Mutations in a minibinder designed against a Cellvibrio NUDIX hydrolase

The starting design was a 90-residue minibinder that lay against a NUDIX family hydrolase from Cellvibrio, using two helices, a strand and nearby loops. All structures and binding effects here were predicted by a model, so experiments might show something different.

Target sequence: MTSWLFDGLAQQLTNTPLDPVNTPQAAVLVLISRGDNPSILFTKRAAHLRQHPGEVCFPGGMWEPGDDNLLVTAQREVREEIGLPARHIQLLGSLPQSHTRAGTAVTPFVAHFDAATPLQPSPDELDGIFMVPIADFRSGLQVREDCFVRHGRTLRVPVYHYQGYEIWGFTAAITAQLLLLIDRALR

Starting design: MFLEFEMLDDNGNYTRIFSGFRLLGKLLSSAPLTIKFPGDDGADATITATITDAQKDRILANRDEFKDFDLTFTPIPGSPGKYTVTIKPK

Here is the predicted structure of the unmutated complex.
Amino acid sequence: MTSWLFDGLAQQLTNTPLDPVNTPQAAVLVLISRGDNPSILFTKRAAHLRQHPGEVCFPGGMWEPGDDNLLVTAQREVREEIGLPARHIQLLGSLPQSHTRAGTAVTPFVAHFDAATPLQPSPDELDGIFMVPIADFRSGLQVREDCFVRHGRTLRVPVYHYQGYEIWGFTAAITAQLLLLIDRALR
Amino acid sequence: MFLEFEMLDDNGNYTRIFSGFRLLGKLLSSAPLTIKFPGDDGADATITATITDAQKDRILANRDEFKDFDLTFTPIPGSPGKYTVTIKPK
């Protein structure tokens, strides 16, 4: 069951862009635990942070000098935030880039790791991490769907609730794209 | 299909309209929100939702959080106890 999920995802995900970075760019890692109950990992940003305090996000951040590419950026941030070294992460591919209003491109990489791997959330950066089973997403965590209307185009973005956490905005949009691919992989 | 939306200003902070969107979403929970951008820069953007009496009361109980916004509650004809709430930045 678990192995054909990840094979099915890998077949649908885009090629991983490893080109050098020359503009403001960010990357996140959408991490799926391997095991009896595959689950998606989320972080809750510490309330004292200046940007996005207390928000639910995927681990990740901005490219910095010394990162050879955006995958290295995401791996570095994941190690800093949750203590998960890159050697424990198996890349599946990426989802399409999104852009902030400022034009910063954000690349979501999708990968899996062993559920038994110990994690060490950084208390300076996070209030915590949590795992949401894919089965729970598929049974229904969506509490509403919001609409963004611009120039006659409508973007619909779900909002998910899980154990008091709220997943919305950019993070929910990525999650919805991933769940569509998961549904296709499980057929 | 690519999804594009603009939530952040150049400094990585929520724009005023997305701050209102976040606040309203936390209070309303299950009521879908619509944000409309009539212009390019978002200055005239608005947020609307269809809400119940209980949700209206919850917004009013937290009205200090909306001090930077104009709030309008419009009863929905034919739907007793339902309103359209509209918020926009002052």

The binder's first strand paired with a target strand through backbone hydrogen bonds to Cys147 and Val149. Its first helix rested on target Leu155, Trp168 and Phe170, while Phe18 and Phe21 of its second helix covered target Phe148. Salt bridges joined binder Glu6 to target Arg101 and Arg150, and binder Arg22 to target Glu55. Each mutant was made from the best design so far, and all mutations were in the binder.

With p.Phe2Lys + p.Ala31Leu, predicted binding was greatly reduced. Phe2, in the first helix, had made no stable target contact, and loop residue Ala31 had only grazed target Arg144 and Asp146. The mutant could not be placed reliably, which these sparse contacts did not explain.

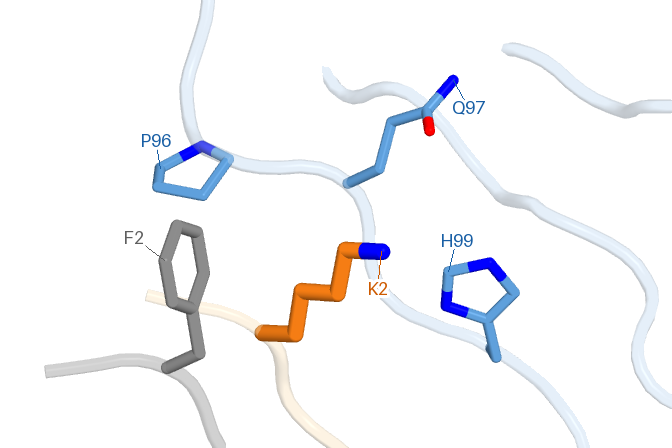
The site of p.Phe2Lys, with the old side chain in gray, the new one in orange, and target Pro96, Gln97 and His99 in blue. The close-ups each come from a single predicted structure, whose polar contacts are dashed; the text follows the consensus of the predictions, so the two can differ.

The pair p.Leu8Tyr + p.Ile35Lys was predicted to be strongly deleterious. Loop residue Leu8 had leaned on target His52, and Ile35, in the paired strand, on target Phe148. A charge beside that aromatic ring may have been costly, but no dependable complex emerged, and either mutation could have been responsible.

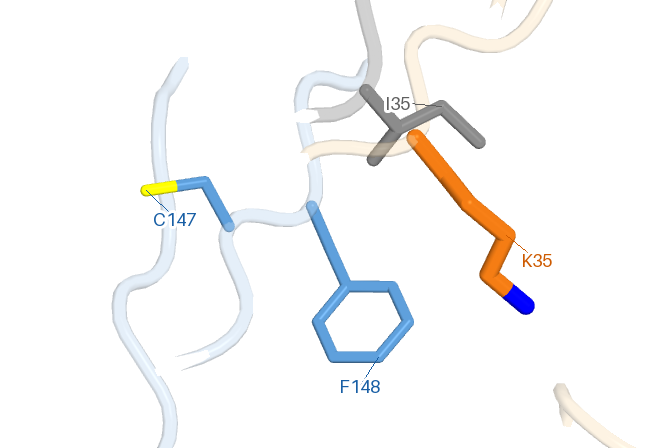
Binder p.Ile35Lys beside target Cys147 and Phe148.

The mutant p.Glu6Asp + p.Phe21Tyr was a much poorer predicted binder. Glu6 had reached target Arg101 and Arg150, and Phe21 had nestled against target Asp146, Phe148 and Trp168. Aspartate shortens the acid's reach and tyrosine adds a hydroxyl, but the mutant's position was too uncertain to show what either did.

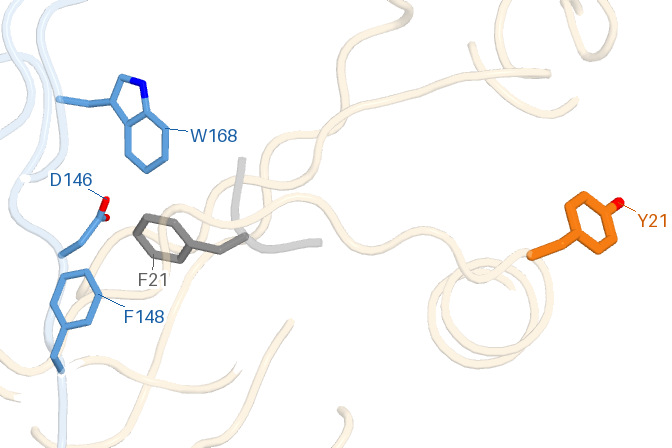
Binder p.Phe21Tyr, overlaid on the earlier pose, with target Asp146, Phe148 and Trp168.

With p.Ser29Pro + p.Ile35Val, predicted binding was improved. Pro29 kept the loop's backbone hydrogen bond to target Arg144, and Val35 kept the strand pairing and the contact with target Phe148. Binder Phe37 now met Phe148 too, although some polar links disappeared, including the salt bridge from Arg22 to target Glu55. Proline may have stiffened the loop, and valine suits strands, but their effects could not be separated. Both were carried forward.

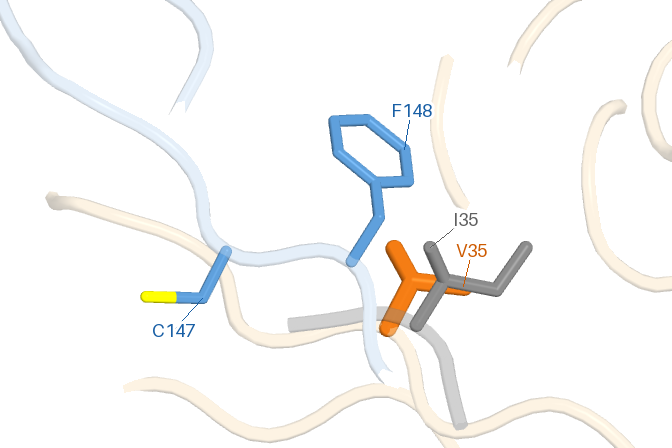
Binder p.Ile35Val next to target Cys147 and Phe148.

Introducing p.Glu4Leu + p.Pro32Ile sharply reduced predicted binding relative to the new best design so far. Glu4, in the first helix, had skimmed target His99, Thr100 and Arg101, and loop residue Pro32 had brushed target Arg144 to Asp146. No reliable placement was found. Losing a proline just before the paired strand might have loosened it.

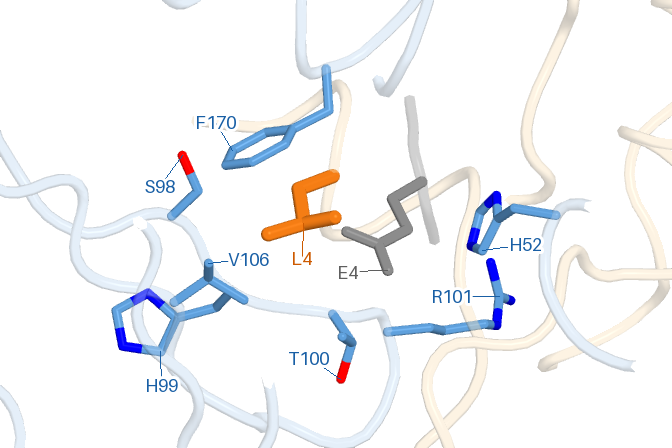
Binder p.Glu4Leu among target residues including Ser98, Thr100, Val106 and Phe170.

The combination p.Arg22Gly + p.Ser30Thr was predicted to be deleterious. Arg22 had formed a salt bridge with target Glu166 and lain against Trp168, whereas glycine held no lasting contact. Loop position 30 stayed at the fringe, near target Val143 and Arg144. The lost contacts, and glycine's low preference for helices, plausibly outweighed any relief of repulsion between binder Arg22 and target Arg144.

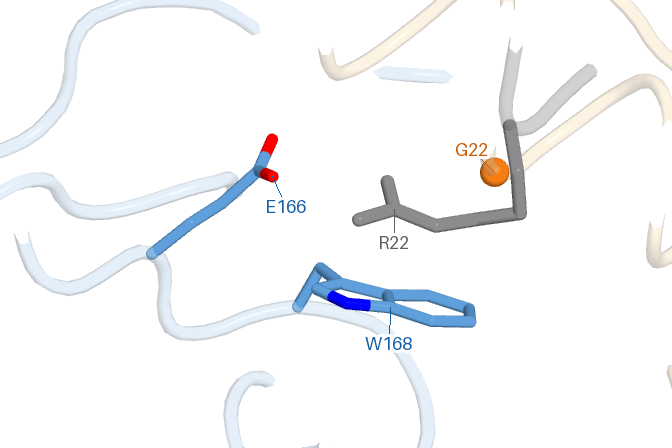
Binder p.Arg22Gly with target Glu166 and Trp168.

The mutant p.Phe21Tyr + p.Ala31Val was a better predicted binder and became the best design so far. Tyr21 preserved the ring's contacts and added a hydrogen bond to target Asp146, a natural partner for a hydroxyl. Val31 remained peripheral, while binder Glu4 and Phe5 settled against target His52 and Thr100, respectively. The new bond was a plausible, though not isolated, contributor. Tyrosine's earlier poor showing may therefore have reflected the accompanying Asp6 or the different background.

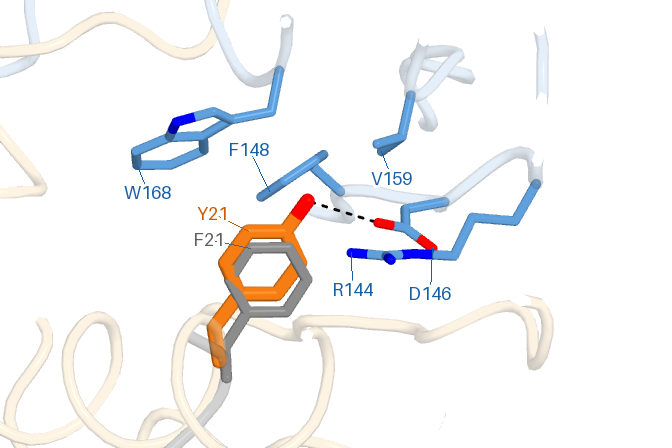
Binder p.Phe21Tyr amid target Arg144, Asp146, Phe148, Val159 and Trp168.

After p.Glu4Asp + p.Pro29Ile, predicted binding was essentially unchanged. Asp4 gave up the contact with target His52 and only brushed His99 and Arg150. Ile29 added contact with target Val143 and retained the backbone bond to Arg144, which serine and proline had also made. Neither mutation was kept.

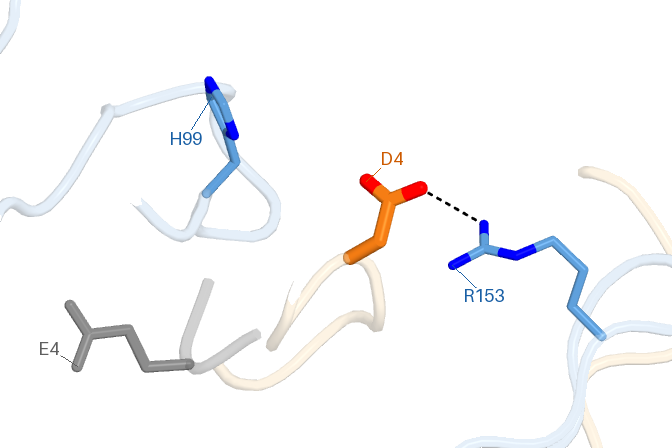
Binder p.Glu4Asp near target His99 and Arg153, with the old binder overlaid on the new pose.

The pair p.Leu3Tyr + p.Val35Ile was predicted to be neutral and was set aside. Position 3, in the first helix, traded a glancing contact with target Phe170 for one with His99. Ile35 made the same contacts as valine, suggesting that either branched hydrophobic residue suited the strand.

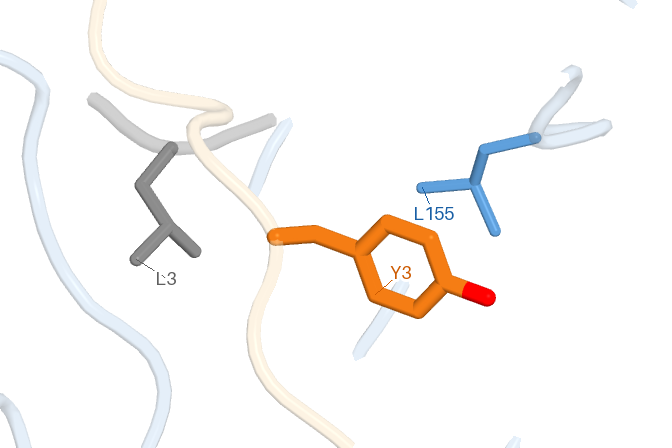
Binder p.Leu3Tyr and target Leu155, with the old binder overlaid on the new pose.

Combining p.Met1Phe + p.Leu33Pro gave a poorer predicted binder. At the binder's terminus, Phe1 kept contact with target Leu155 and added Ala173. In the strand, Pro33 still paired with target Cys147 but lost the backbone hydrogen bond to Asp146. Proline has no amide hydrogen to donate, making it the likelier cause.

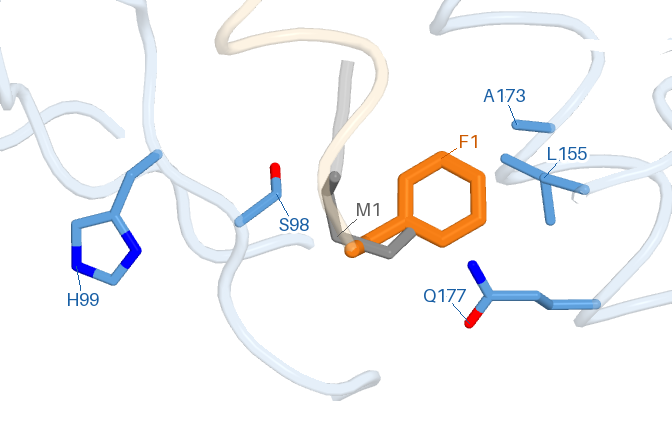
Binder p.Met1Phe with target Ser98, His99, Leu155, Ala173 and Gln177.

Together, p.Glu4Lys + p.Arg22Val were predicted to be highly deleterious. Glu4 had rested on target His52, and Arg22 had engaged target Glu166 and Trp168. Valine cannot form a salt bridge, and lysine may have been repelled by nearby target arginines, although the mutant yielded no trustworthy complex in which to check this.

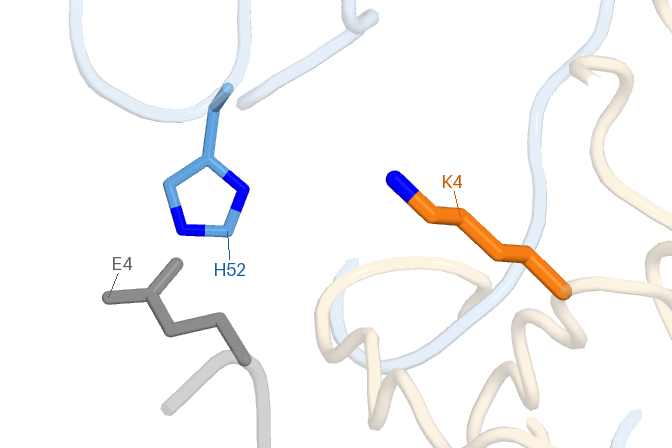
Binder p.Glu4Lys, overlaid on the earlier pose, beside target His52.

With p.Asn11Asp + p.Arg22Gly, predicted binding was reduced. Loop position 11 lost its faint contact with target Arg50, and Gly22 again let go of target Glu166 and Trp168. The binder shifted, separating its Met7 from target Trp168 and its Leu8 from target His52. A second decline with a different partner mutation strengthened the case for arginine at 22.

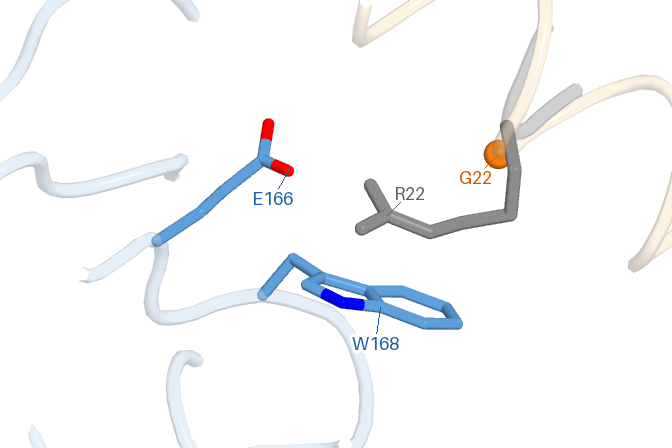
Binder p.Arg22Gly alongside target Glu166 and Trp168.

The mutations p.Glu6Tyr + p.Asn11Trp left predicted binding about unchanged and were not retained. Tyr6 lay against target Arg150 without the former salt bridge or the contact with Arg101, while Trp11 leaned on target Arg50. The binder shifted, and its Tyr14 formed a hydrogen bond to target Arg101. These gains may have offset the losses, so the acid at 6 appeared replaceable.

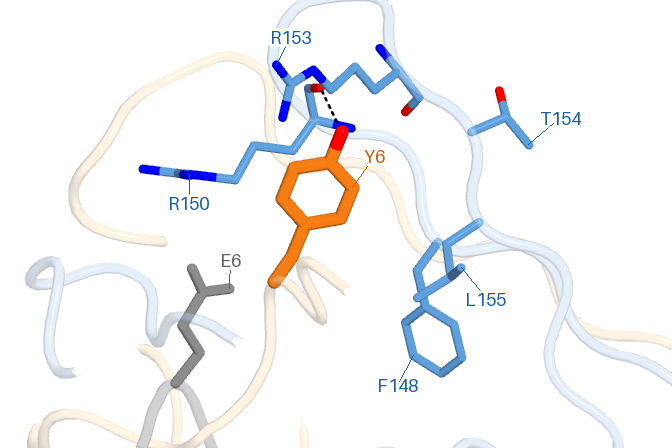
Binder p.Glu6Tyr near target Phe148, Arg150, Arg153 and Leu155, with the old binder overlaid on the new pose.

The combination p.Glu4Leu + p.Gly25Ser was predicted to be beneficial and was carried forward. Position 4 left target His52 for Ser98, Thr100, Val106 and Phe170, a partly hydrophobic patch suited to leucine. In the second helix, where glycine had scarcely reached target Arg144, Ser25 formed hydrogen bonds to both Arg144 and Glu166. Binder Phe5 also gained a backbone bond to target His99. Either mutation could have driven the gain, and the earlier loss with Leu4 perhaps owed more to Ile32 or the background.

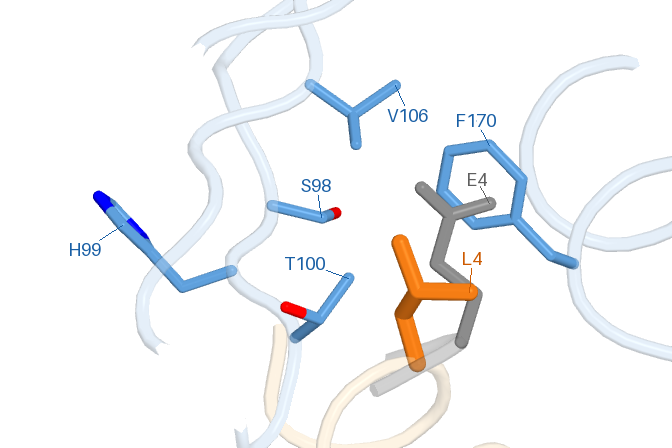
Binder p.Glu4Leu with target Ser98, His99, Thr100, Val106 and Phe170, the old binder overlaid on the new pose.

The mutant p.Phe2Ile + p.Pro32Ser was a poorer predicted binder. By now Phe2 lay against target Phe148, Val149, Arg150, Arg153 and Leu155, of which the smaller isoleucine kept only Arg150. Ser32 gained a hydrogen bond to the backbone of target Glu145, apparently too little to make up for the lost ring or a more flexible loop.

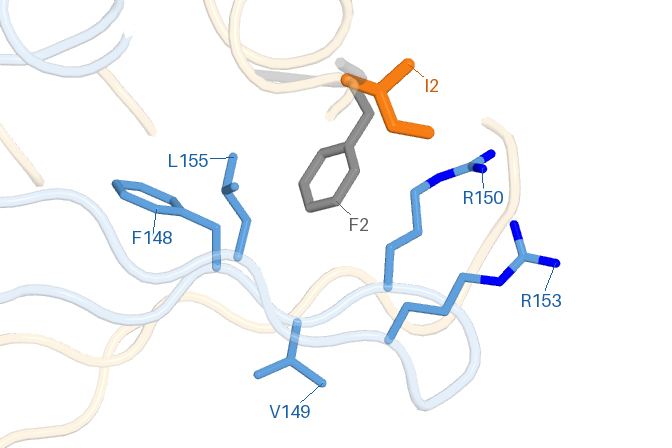
Binder p.Phe2Ile among target Phe148, Val149, Arg150, Arg153 and Leu155.

The best design overall carried p.Glu4Leu + p.Phe21Tyr + p.Gly25Ser + p.Ser29Pro + p.Ala31Val + p.Ile35Val. It was a far better predicted binder than the start, with a confidently modelled interface.

Final design: MFLLFEMLDDNGNYTRIFSGYRLLSKLLPSVPLTVKFPGDDGADATITATITDAQKDRILANRDEFKDFDLTFTPIPGSPGKYTVTIKPK

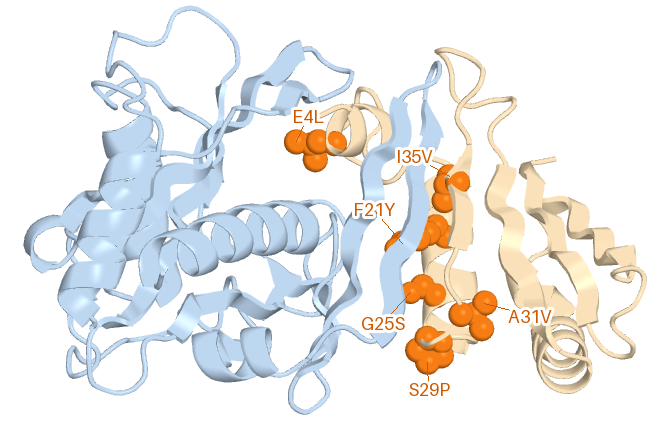
The whole final complex, with the target in pale blue, the binder in pale orange, and side chains that differ from the start as orange spheres.

Against this target, the predictions favored a binder whose residues 33, 35 and 37 paired with the backbone of target Cys147 and Val149, with valine or isoleucine at 35 over target Phe148. In the first helix they favored hydrophobic side chains: an aromatic ring at 2, leucine at 4 toward target Val106 and Phe170, and methionine at 7 on target Trp168. In the second helix they favored polar groups matched to the target's charges: Tyr21 for target Asp146, Arg22 for target Glu55 and Glu166, and Ser25 for target Arg144 and Glu166.

The predictions argued against lysine at binder positions 2, 4 or 35, proline at 33, and replacing Arg22 or Pro32. Because the mutations came in pairs, each of these single-position preferences remained an inference.